Biochemist: One glutamate on the target, a bacterial DUF433 domain-containing protein, meets several light-chain residues of this antibody Fv at once.

The target is: MERTKVKQRHPLIVKRRDICGGRPTIAGTRIKVSQIVLEYEHLGWTPDEIVRAHPHLTLSQIHAALAYYYDHPEEINEEMRESEELVESLKGEYAKRPTAEAV

The starting design is: VH: QVQLVQSGAEVKKPGASVKVSCKASGYTKNILSMNWVRQAPGQGLEWIGWILPGSDMTKYNEKFKGRVTMTRDTSISTAYMELSRLRSDDTAVYYCATHSVKDLFSLGYWGQGTLVTVSS VL: DIQMTQSPSSLSASVGDRVTITCKASQNVFDYLAWFQQKPGKAPKALIYSASRLQSGVPSRFSGSGSGTDFTLTISSLQPEDFATYYCQQHRNGRVTFGQGTKLEIK

Predicted starting complex, target first:
Amino acid sequence: MERTKVKQRHPLIVKRRDICGGRPTIAGTRIKVSQIVLEYEHLGWTPDEIVRAHPHLTLSQIHAALAYYYDHPEEINEEMRESEELVESLKGEYAKRPTAEAV
Amino acid sequence: QVQLVQSGAEVKKPGASVKVSCKASGYTKNILSMNWVRQAPGQGLEWIGWILPGSDMTKYNEKFKGRVTMTRDTSISTAYMELSRLRSDDTAVYYCATHSVKDLFSLGYWGQGTLVTVSS
Amino acid sequence: DIQMTQSPSSLSASVGDRVTITCKASQNVFDYLAWFQQKPGKAPKALIYSASRLQSGVPSRFSGSGSGTDFTLTISSLQPEDFATYYCQQHRNGRVTFGQGTKLEIK
Repeated sequence: MERTKVKQRHPLIVKRRDICGGRPTIAGTRIKVSQIVLEYEHLGWTPDEIVRAHPHLTLSQIHAALAYYYDHPEEINEEMRESEELVESLKGEYAKRPTAEAV
Repeated sequence: QVQLVQSGAEVKKPGASVKVSCKASGYTKNILSMNWVRQAPGQGLEWIGWILPGSDMTKYNEKFKGRVTMTRDTSISTAYMELSRLRSDDTAVYYCATHSVKDLFSLGYWGQGTLVTVSS
Repeated sequence: DIQMTQSPSSLSASVGDRVTITCKASQNVFDYLAWFQQKPGKAPKALIYSASRLQSGVPSRFSGSGSGTDFTLTISSLQPEDFATYYCQQHRNGRVTFGQGTKLEIK
């Protein structure tokens, strides 16, 4: 009798066809794993800074997204390379200051 | 396509500050960050930091923290890098650079460079 | 802090030669690696992004390979205009580090 390996390797990460085109997201939210990876790996934000930018998320959820990424880096990296929507999302997240025009 | 045009060469004395500008044109709405990179004579490339074009958020190389300030004026699509308390080893060509449209984090577009000379 | 070490620091080659330049990261940078060409008095020019993807307008004799920590730039048949200094660059964790450069000279 073989114990199932833990099918819940990433229990906080879901792929739902009606959310972000089925891309990996944090369960119960519309926040893509790729967005967290962009903030952490490419903008260099700490988990605390990411939580401040997403006040409805916990540190546990942030680390869960990163854990999914390190198990599936090719999937998420390709998503980021093709996503103009990710760029727009970051501009919206970080355009809280009164000055509007991009350089 | 993005074009980056930088301000002209500067000559400064030790202890002064310099502010280099970088004006962007073309498909600027897709710029994620504006990076600054310098190159001392006969030396390699050294990253100074970046600023996000839609905000004041910055990331600096630790070597330059406390001496560098990056700002922007979105009304004229211009980014600035100011380096203070200049020393002779700050003599370099200073470049602005931004990503290509195919890889958001690769520095595909570069300004022409601004020579900053620090001498007594 | 991620260091990038290029090898060799310089080399001499003849037109038509196959040239290989390597770049080693001090820790995993996935495929967050680019290659640049720089000629004297000019800004760097992007050649390769995402470790192996050719920048638009770059001749197909240039290719990149590798992931993680070990990366290679190859020029399959060297042309006169390829004599320049080449840099690798990583961009993990929002920070950029360049290799020290490889000067390719005509022989």

Structural biologist: That is Glu41. Every structure and binding effect here is a model's prediction, not an experimental finding. Numbering runs sequentially along each chain; binder residues carry VH or VL, and the others are the target's.

Biochemist: In the first trial, would VL Y32F bind less well than the starting design?

Structural biologist: No, about as well, by prediction. VL Tyr32 packs against Glu41 and hydrogen-bonds to Tyr69; phenylalanine packs against both, so the hydroxyl seems dispensable. The start remains the incumbent, our best so far.

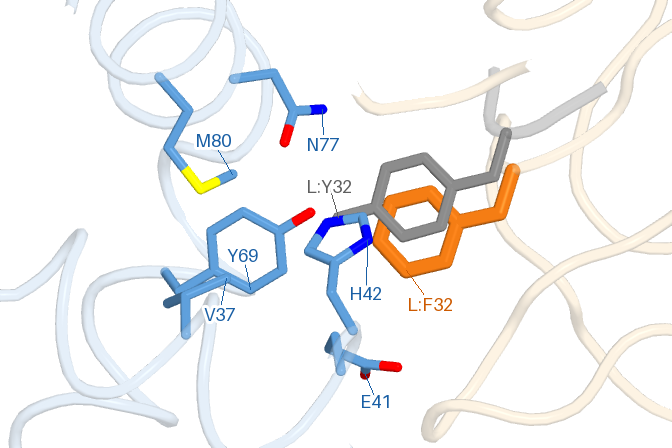
VL Y32F near Glu41 and Tyr69, with old side chains gray, new ones orange and target residues blue. Each close-up shows one of several predicted models, with close polar atoms joined by dashes; only those that persist from model to model count as bonds in the text.

Biochemist: What do VL F30I, Y32F and N93L together do to affinity?

Structural biologist: They raise predicted affinity, making a new incumbent. In CDR-L1, VL Ile30 keeps the Tyr70 contact and VL Phe32 also reaches His42. In CDR-L3, VL Leu93 trades a side-chain hydrogen bond to Glu41 for packing against Tyr40, keeping the backbone bond. Greater nonpolar burial may help, but no mutation can claim the credit alone.

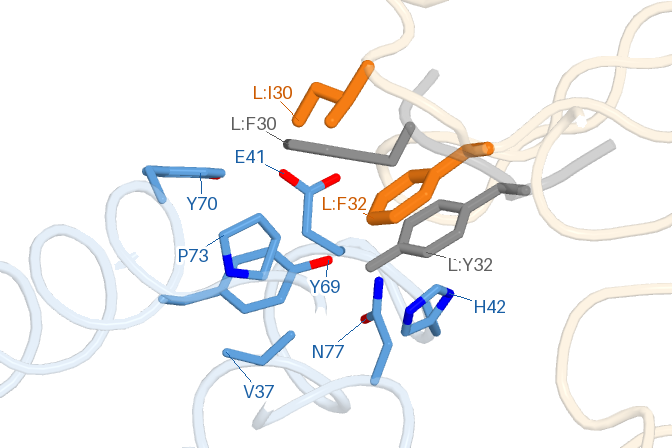
VL Y32F and F30I near Glu41, His42, Tyr69 and Tyr70.

Biochemist: Do VH L32Q and L52I with VL G94L favor binding or disfavor it?

Structural biologist: They strongly disfavor it in the model, which finds no reliable pose. In the incumbent, VH Leu32 grazes Leu38, VH Leu52 rests against Leu43, and VL Gly94 bonds backbone to backbone with Glu41. A side chain there might crowd that pairing.

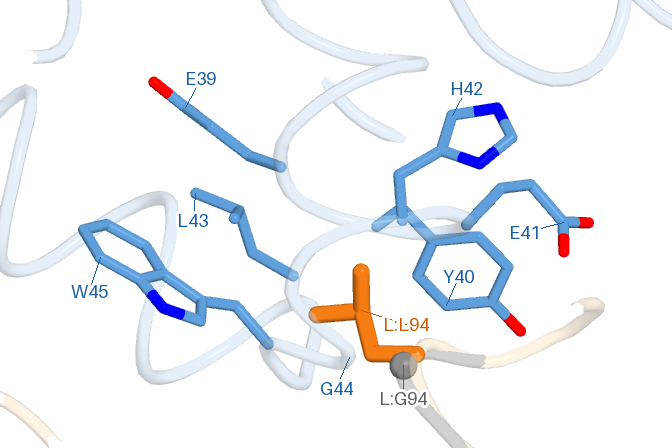
VL G94L, laid onto the earlier design's pose, near Glu41, His42 and Leu43.

Biochemist: Would VH K29E with VL L93N and G94Y bind less well than the incumbent?

Structural biologist: Yes, far less well, the model predicts, again without a trustworthy pose. VH Lys29 normally makes a backbone hydrogen bond to Lys91, and both VL positions pair with Glu41's backbone. VL Asn93 works in the starting design, so suspicion falls more on the charge reversal or the lost glycine.

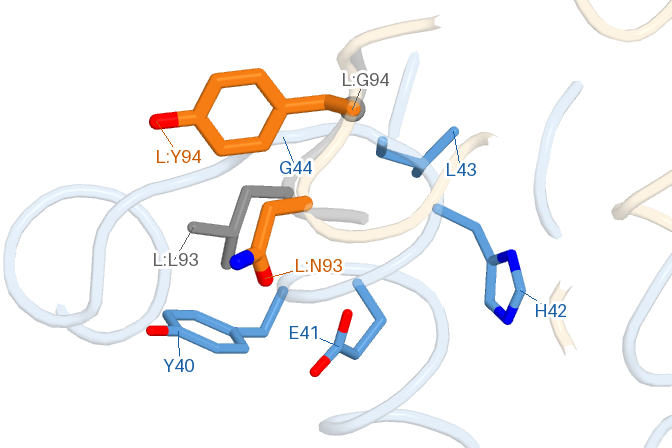
VL G94Y and L93N near Tyr40 and Glu41.

Biochemist: How does VH S100T affect affinity?

Structural biologist: Predicted affinity rises, and it becomes the incumbent. Neither serine nor threonine steadily touches the target, but their CDR-H3 neighbors gain contacts: VH Val101 with Met80, VH Lys102 with Arg81's backbone, VH Leu104 with Asn77. Meanwhile VL Tyr49, Ser50 and Arg53 lose contacts with Arg81. The branched threonine may settle the loop.

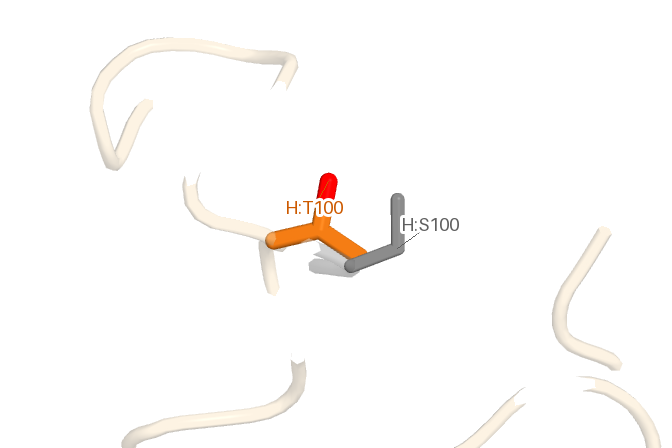
VH S100T, with no target residue close enough to draw.

Biochemist: Is binding favored by VH N30T and V101S with VL L93F?

Structural biologist: Neither favored nor disfavored, the model suggests, so the incumbent stays. VH Thr30 gains packing against Glu84, while VH Ser101 gives up most of valine's contact with Met80, Arg81 and Val87. VL Phe93 meets Tyr40 much as leucine does. Gains and losses may cancel.

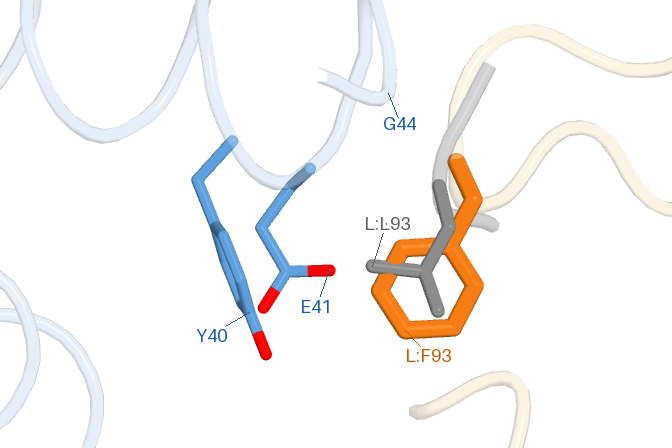
VL L93F beside Tyr40 and Glu41.

Biochemist: Would VH K59S and L104I with VL Y49R bind less well?

Structural biologist: Yes, predicted binding is weaker. VH Ser59 loses lysine's contact with Ala102, and VH Ile104 keeps Met80 but drops Asn77 and Arg81. VL Arg49, in the framework, puts a positive charge beside Arg81. Repulsion and thinner packing could both contribute.

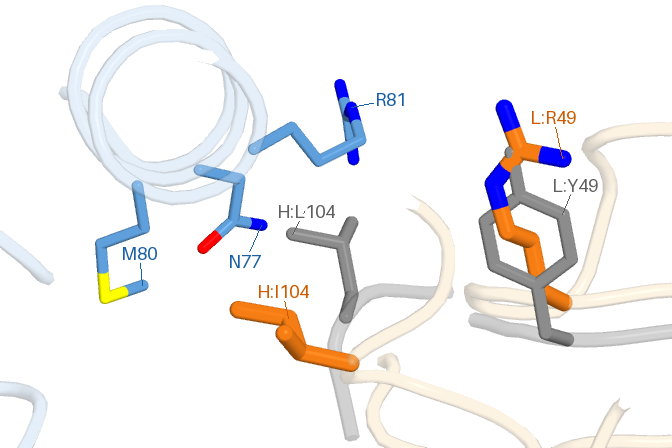
VH L104I and VL Y49R near Asn77, Met80 and Arg81.

Biochemist: What happens to affinity with VH H99G and G108A plus VL V96Y?

Structural biologist: It rises in the prediction, and all three are carried forward. None of these CDR3 positions steadily touches the target, before or after, so contacts don't explain the gain. The loops may fit together better.

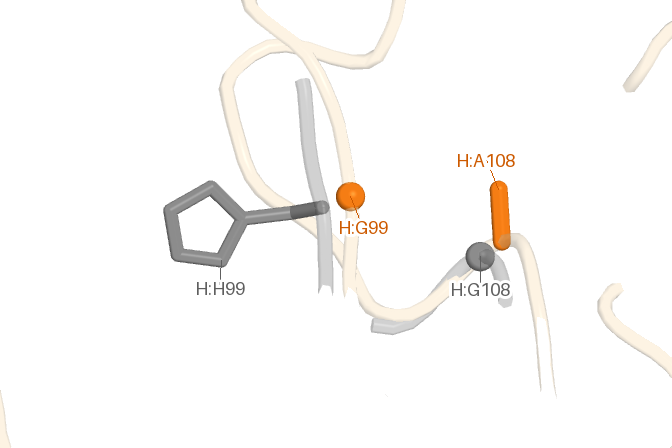
VH H99G and G108A, with no target residue close enough to draw.

Biochemist: Do VH M57E, G99H and V101E favor binding?

Structural biologist: They disfavor it in the model, and the pose shifts. VH Glu57 keeps methionine's packing against Trp45, adding a hydrogen bond there and a salt bridge to Arg97. However, VH Glu101 loses valine's packing against Arg81 and Val87 and lies near Glu84, perhaps an awkward place for an acid. The restored VH His99 makes no steady contact.

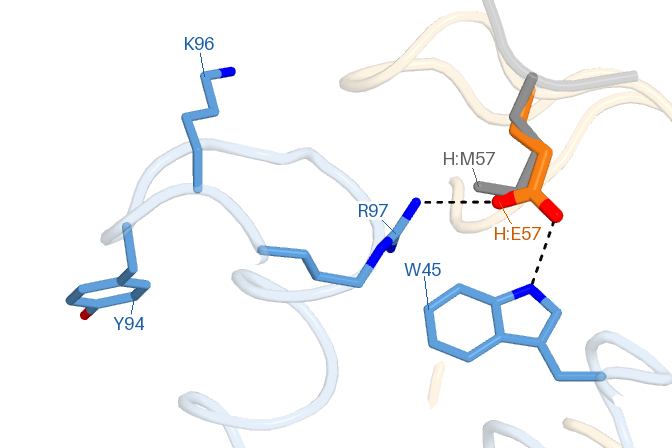
VH M57E near Trp45 and Arg97.

Biochemist: Would VL F32R, H91T and G94K fall short of the incumbent?

Structural biologist: Yes, far short in predicted binding. VL Arg32 hydrogen-bonds to His42 and Tyr69 but loses the ring's packing against Glu41, while VL Thr91, like histidine, only grazes the target. VL Lys94 lies against His42 and Leu43 without glycine's backbone bond. The new contacts apparently cannot replace the hold on Glu41.

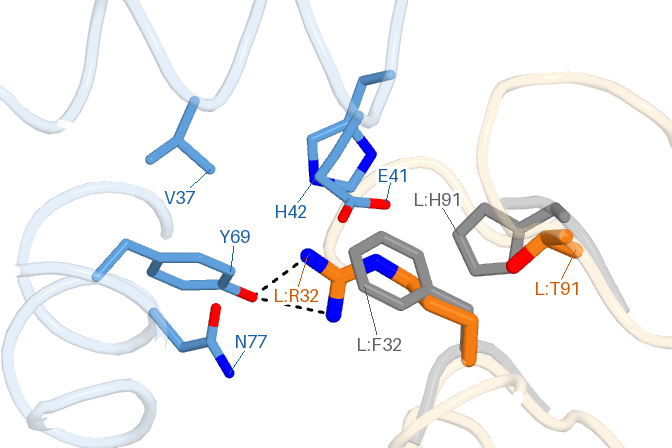
VL F32R and H91T near Glu41, His42 and Tyr69.

Biochemist: What does VL R53K do to affinity?

Structural biologist: It leaves predicted affinity about the same, and isn't kept. In CDR-L2, VL Arg53 forms salt bridges with Glu74 and Glu78 but sits near Arg81; lysine scarcely reaches the target. The lost attraction may be offset by lost repulsion.

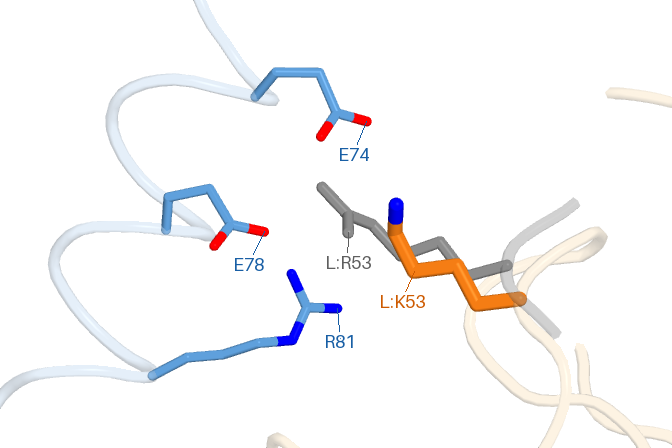
VL R53K near Glu74, Glu78 and Arg81.

Biochemist: Does VH M57E alone favor or disfavor binding?

Structural biologist: Neither, by prediction, so methionine stays. This CDR-H2 glutamate exchanges packing against Trp45 for a hydrogen bond to it and a salt bridge with Arg97, perhaps just repaying the cost of shedding water. That points to VH G99H, V101E or both for the earlier triple's loss.

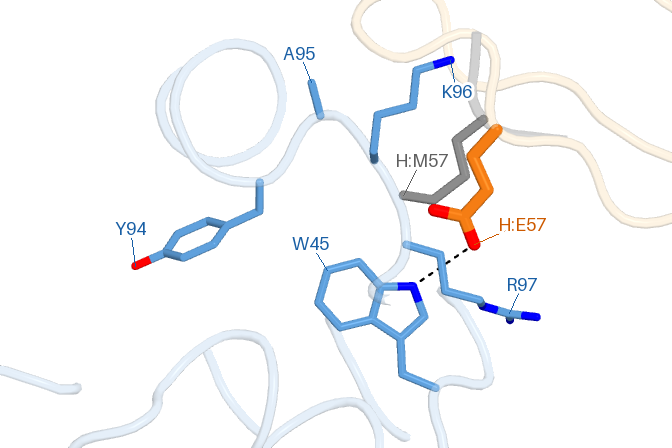
VH M57E beside Trp45 and Arg97.

Biochemist: Would VH L104D bind less well?

Structural biologist: No, the model has it about level, and the incumbent stands. Leucine packs against Asn77 and Arg81, whereas aspartate forms a salt bridge with Arg81. Arginine offers both a nonpolar stem and a charged tip, so either partner may suit.

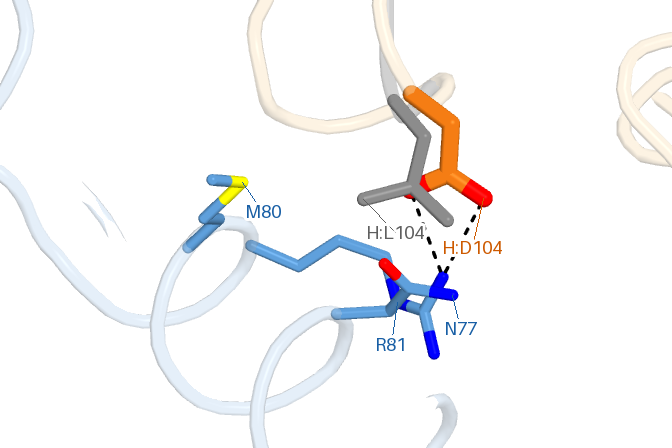
VH L104D near Asn77 and Arg81.

Biochemist: How do VH F105G with VL L93K and G94S change affinity?

Structural biologist: They reduce predicted affinity sharply. VH Gly105 loses the ring that packs against Leu38 and His42. VL Lys93 retains contact with Tyr40 and the backbone bond to Glu41, but VL Ser94 bonds to Leu43's backbone instead of Glu41's. The missing ring and the changed pairing are both plausible causes.

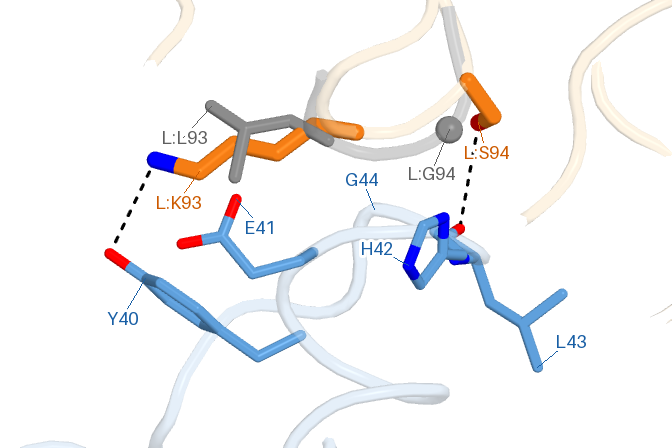
VL L93K and G94S near Tyr40, Glu41 and Leu43.

Biochemist: Do VH G54L and S55G with VL R53M favor binding or disfavor it?

Structural biologist: Neither, it seems from the model, and they aren't kept. VH Leu54 gains packing against Lys91, while VH Gly55 loses Ala95. VL Met53 gives up both salt bridges and the clash of charges with Arg81, again suggesting that this arginine is replaceable.

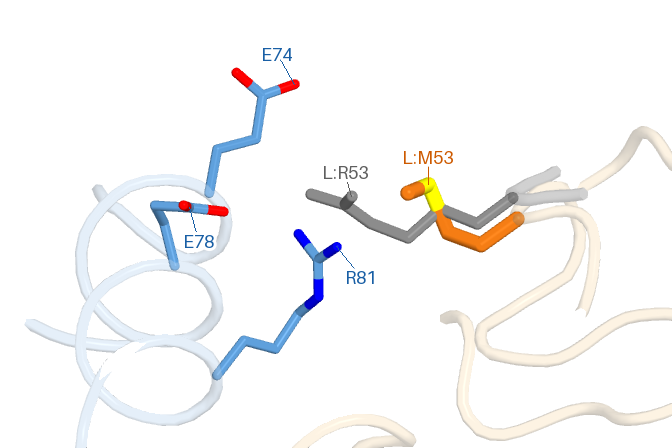
VL R53M near Glu74, Glu78 and Arg81.

Biochemist: Would VH I31V and T58I with VL G94Y bind less well?

Structural biologist: Yes, far less well by prediction, and the pose shifts. The VH mutations lose only faint contacts, with Val87 and Val103 respectively. VL Tyr94 lies against Gly44 and loses the backbone bond to Glu41, making it the likeliest cause.

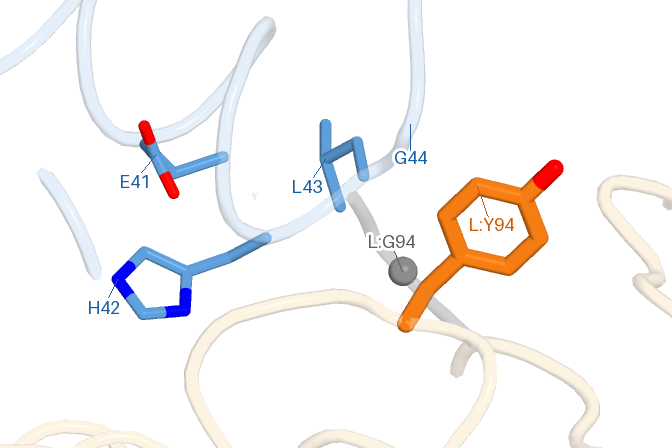
VL G94Y near Glu41 and Gly44.

Biochemist: What does VL R92K do to affinity?

Structural biologist: Predicted affinity hardly changes, so arginine stays. Lysine keeps the salt bridge with Glu41 but drops the hydrogen bond to Tyr70, suggesting that the charge matters more.

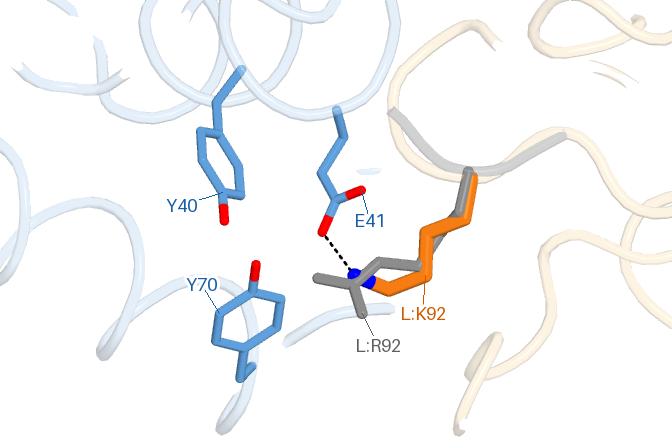
VL R92K near Glu41 and Tyr70.

Biochemist: Which design comes out best?

Structural biologist: The incumbent carrying VH H99G, S100T and G108A with VL F30I, Y32F, N93L and V96Y. It is predicted to bind far better than the start, with a confidently modelled interface.

Its sequence is: VH: QVQLVQSGAEVKKPGASVKVSCKASGYTKNILSMNWVRQAPGQGLEWIGWILPGSDMTKYNEKFKGRVTMTRDTSISTAYMELSRLRSDDTAVYYCATGTVKDLFSLAYWGQGTLVTVSS VL: DIQMTQSPSSLSASVGDRVTITCKASQNVIDFLAWFQQKPGKAPKALIYSASRLQSGVPSRFSGSGSGTDFTLTISSLQPEDFATYYCQQHRLGRYTFGQGTKLEIK

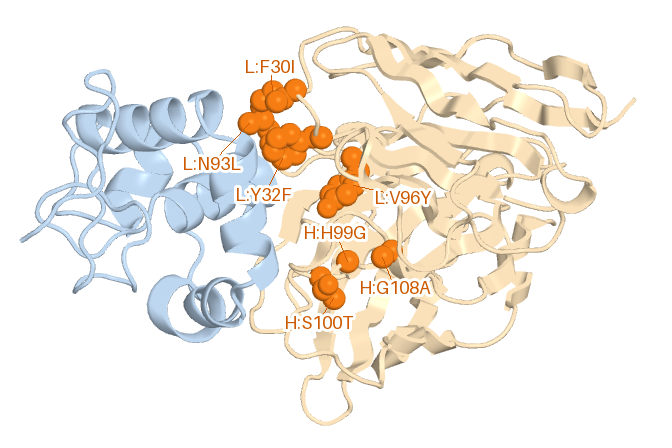
The final complex, target pale blue and binder pale orange, with side chains that differ from the start as orange spheres.

Biochemist: So what does this target want from a binder?

Structural biologist: The predictions favor a close hold on Glu41: a positive side chain at VL 92, backbone bonds from VL 93 and 94, and an aromatic ring at VL 32. They also favor nonpolar packing, with VL Ile30 against Tyr70, leucine or phenylalanine at VL 93 against Tyr40, VH Phe105 against Leu38 and His42, and VH Trp50 and Leu52 against Leu43, though these contacts are not tested singly.

Away from direct contact, they favor VH Thr100 and, as a set, VH Gly99, VH Ala108 and VL Tyr96. Extra salt bridges from VH 57 or 104 bring no clear predicted gain.

Above all, avoid replacing VL Gly94: every variant that does so is predicted to bind far worse, although each carries other mutations too. On weaker evidence, avoid removing VH Phe105's ring, placing an acid at VH 101, or adding positive charge at VL 49 beside Arg81.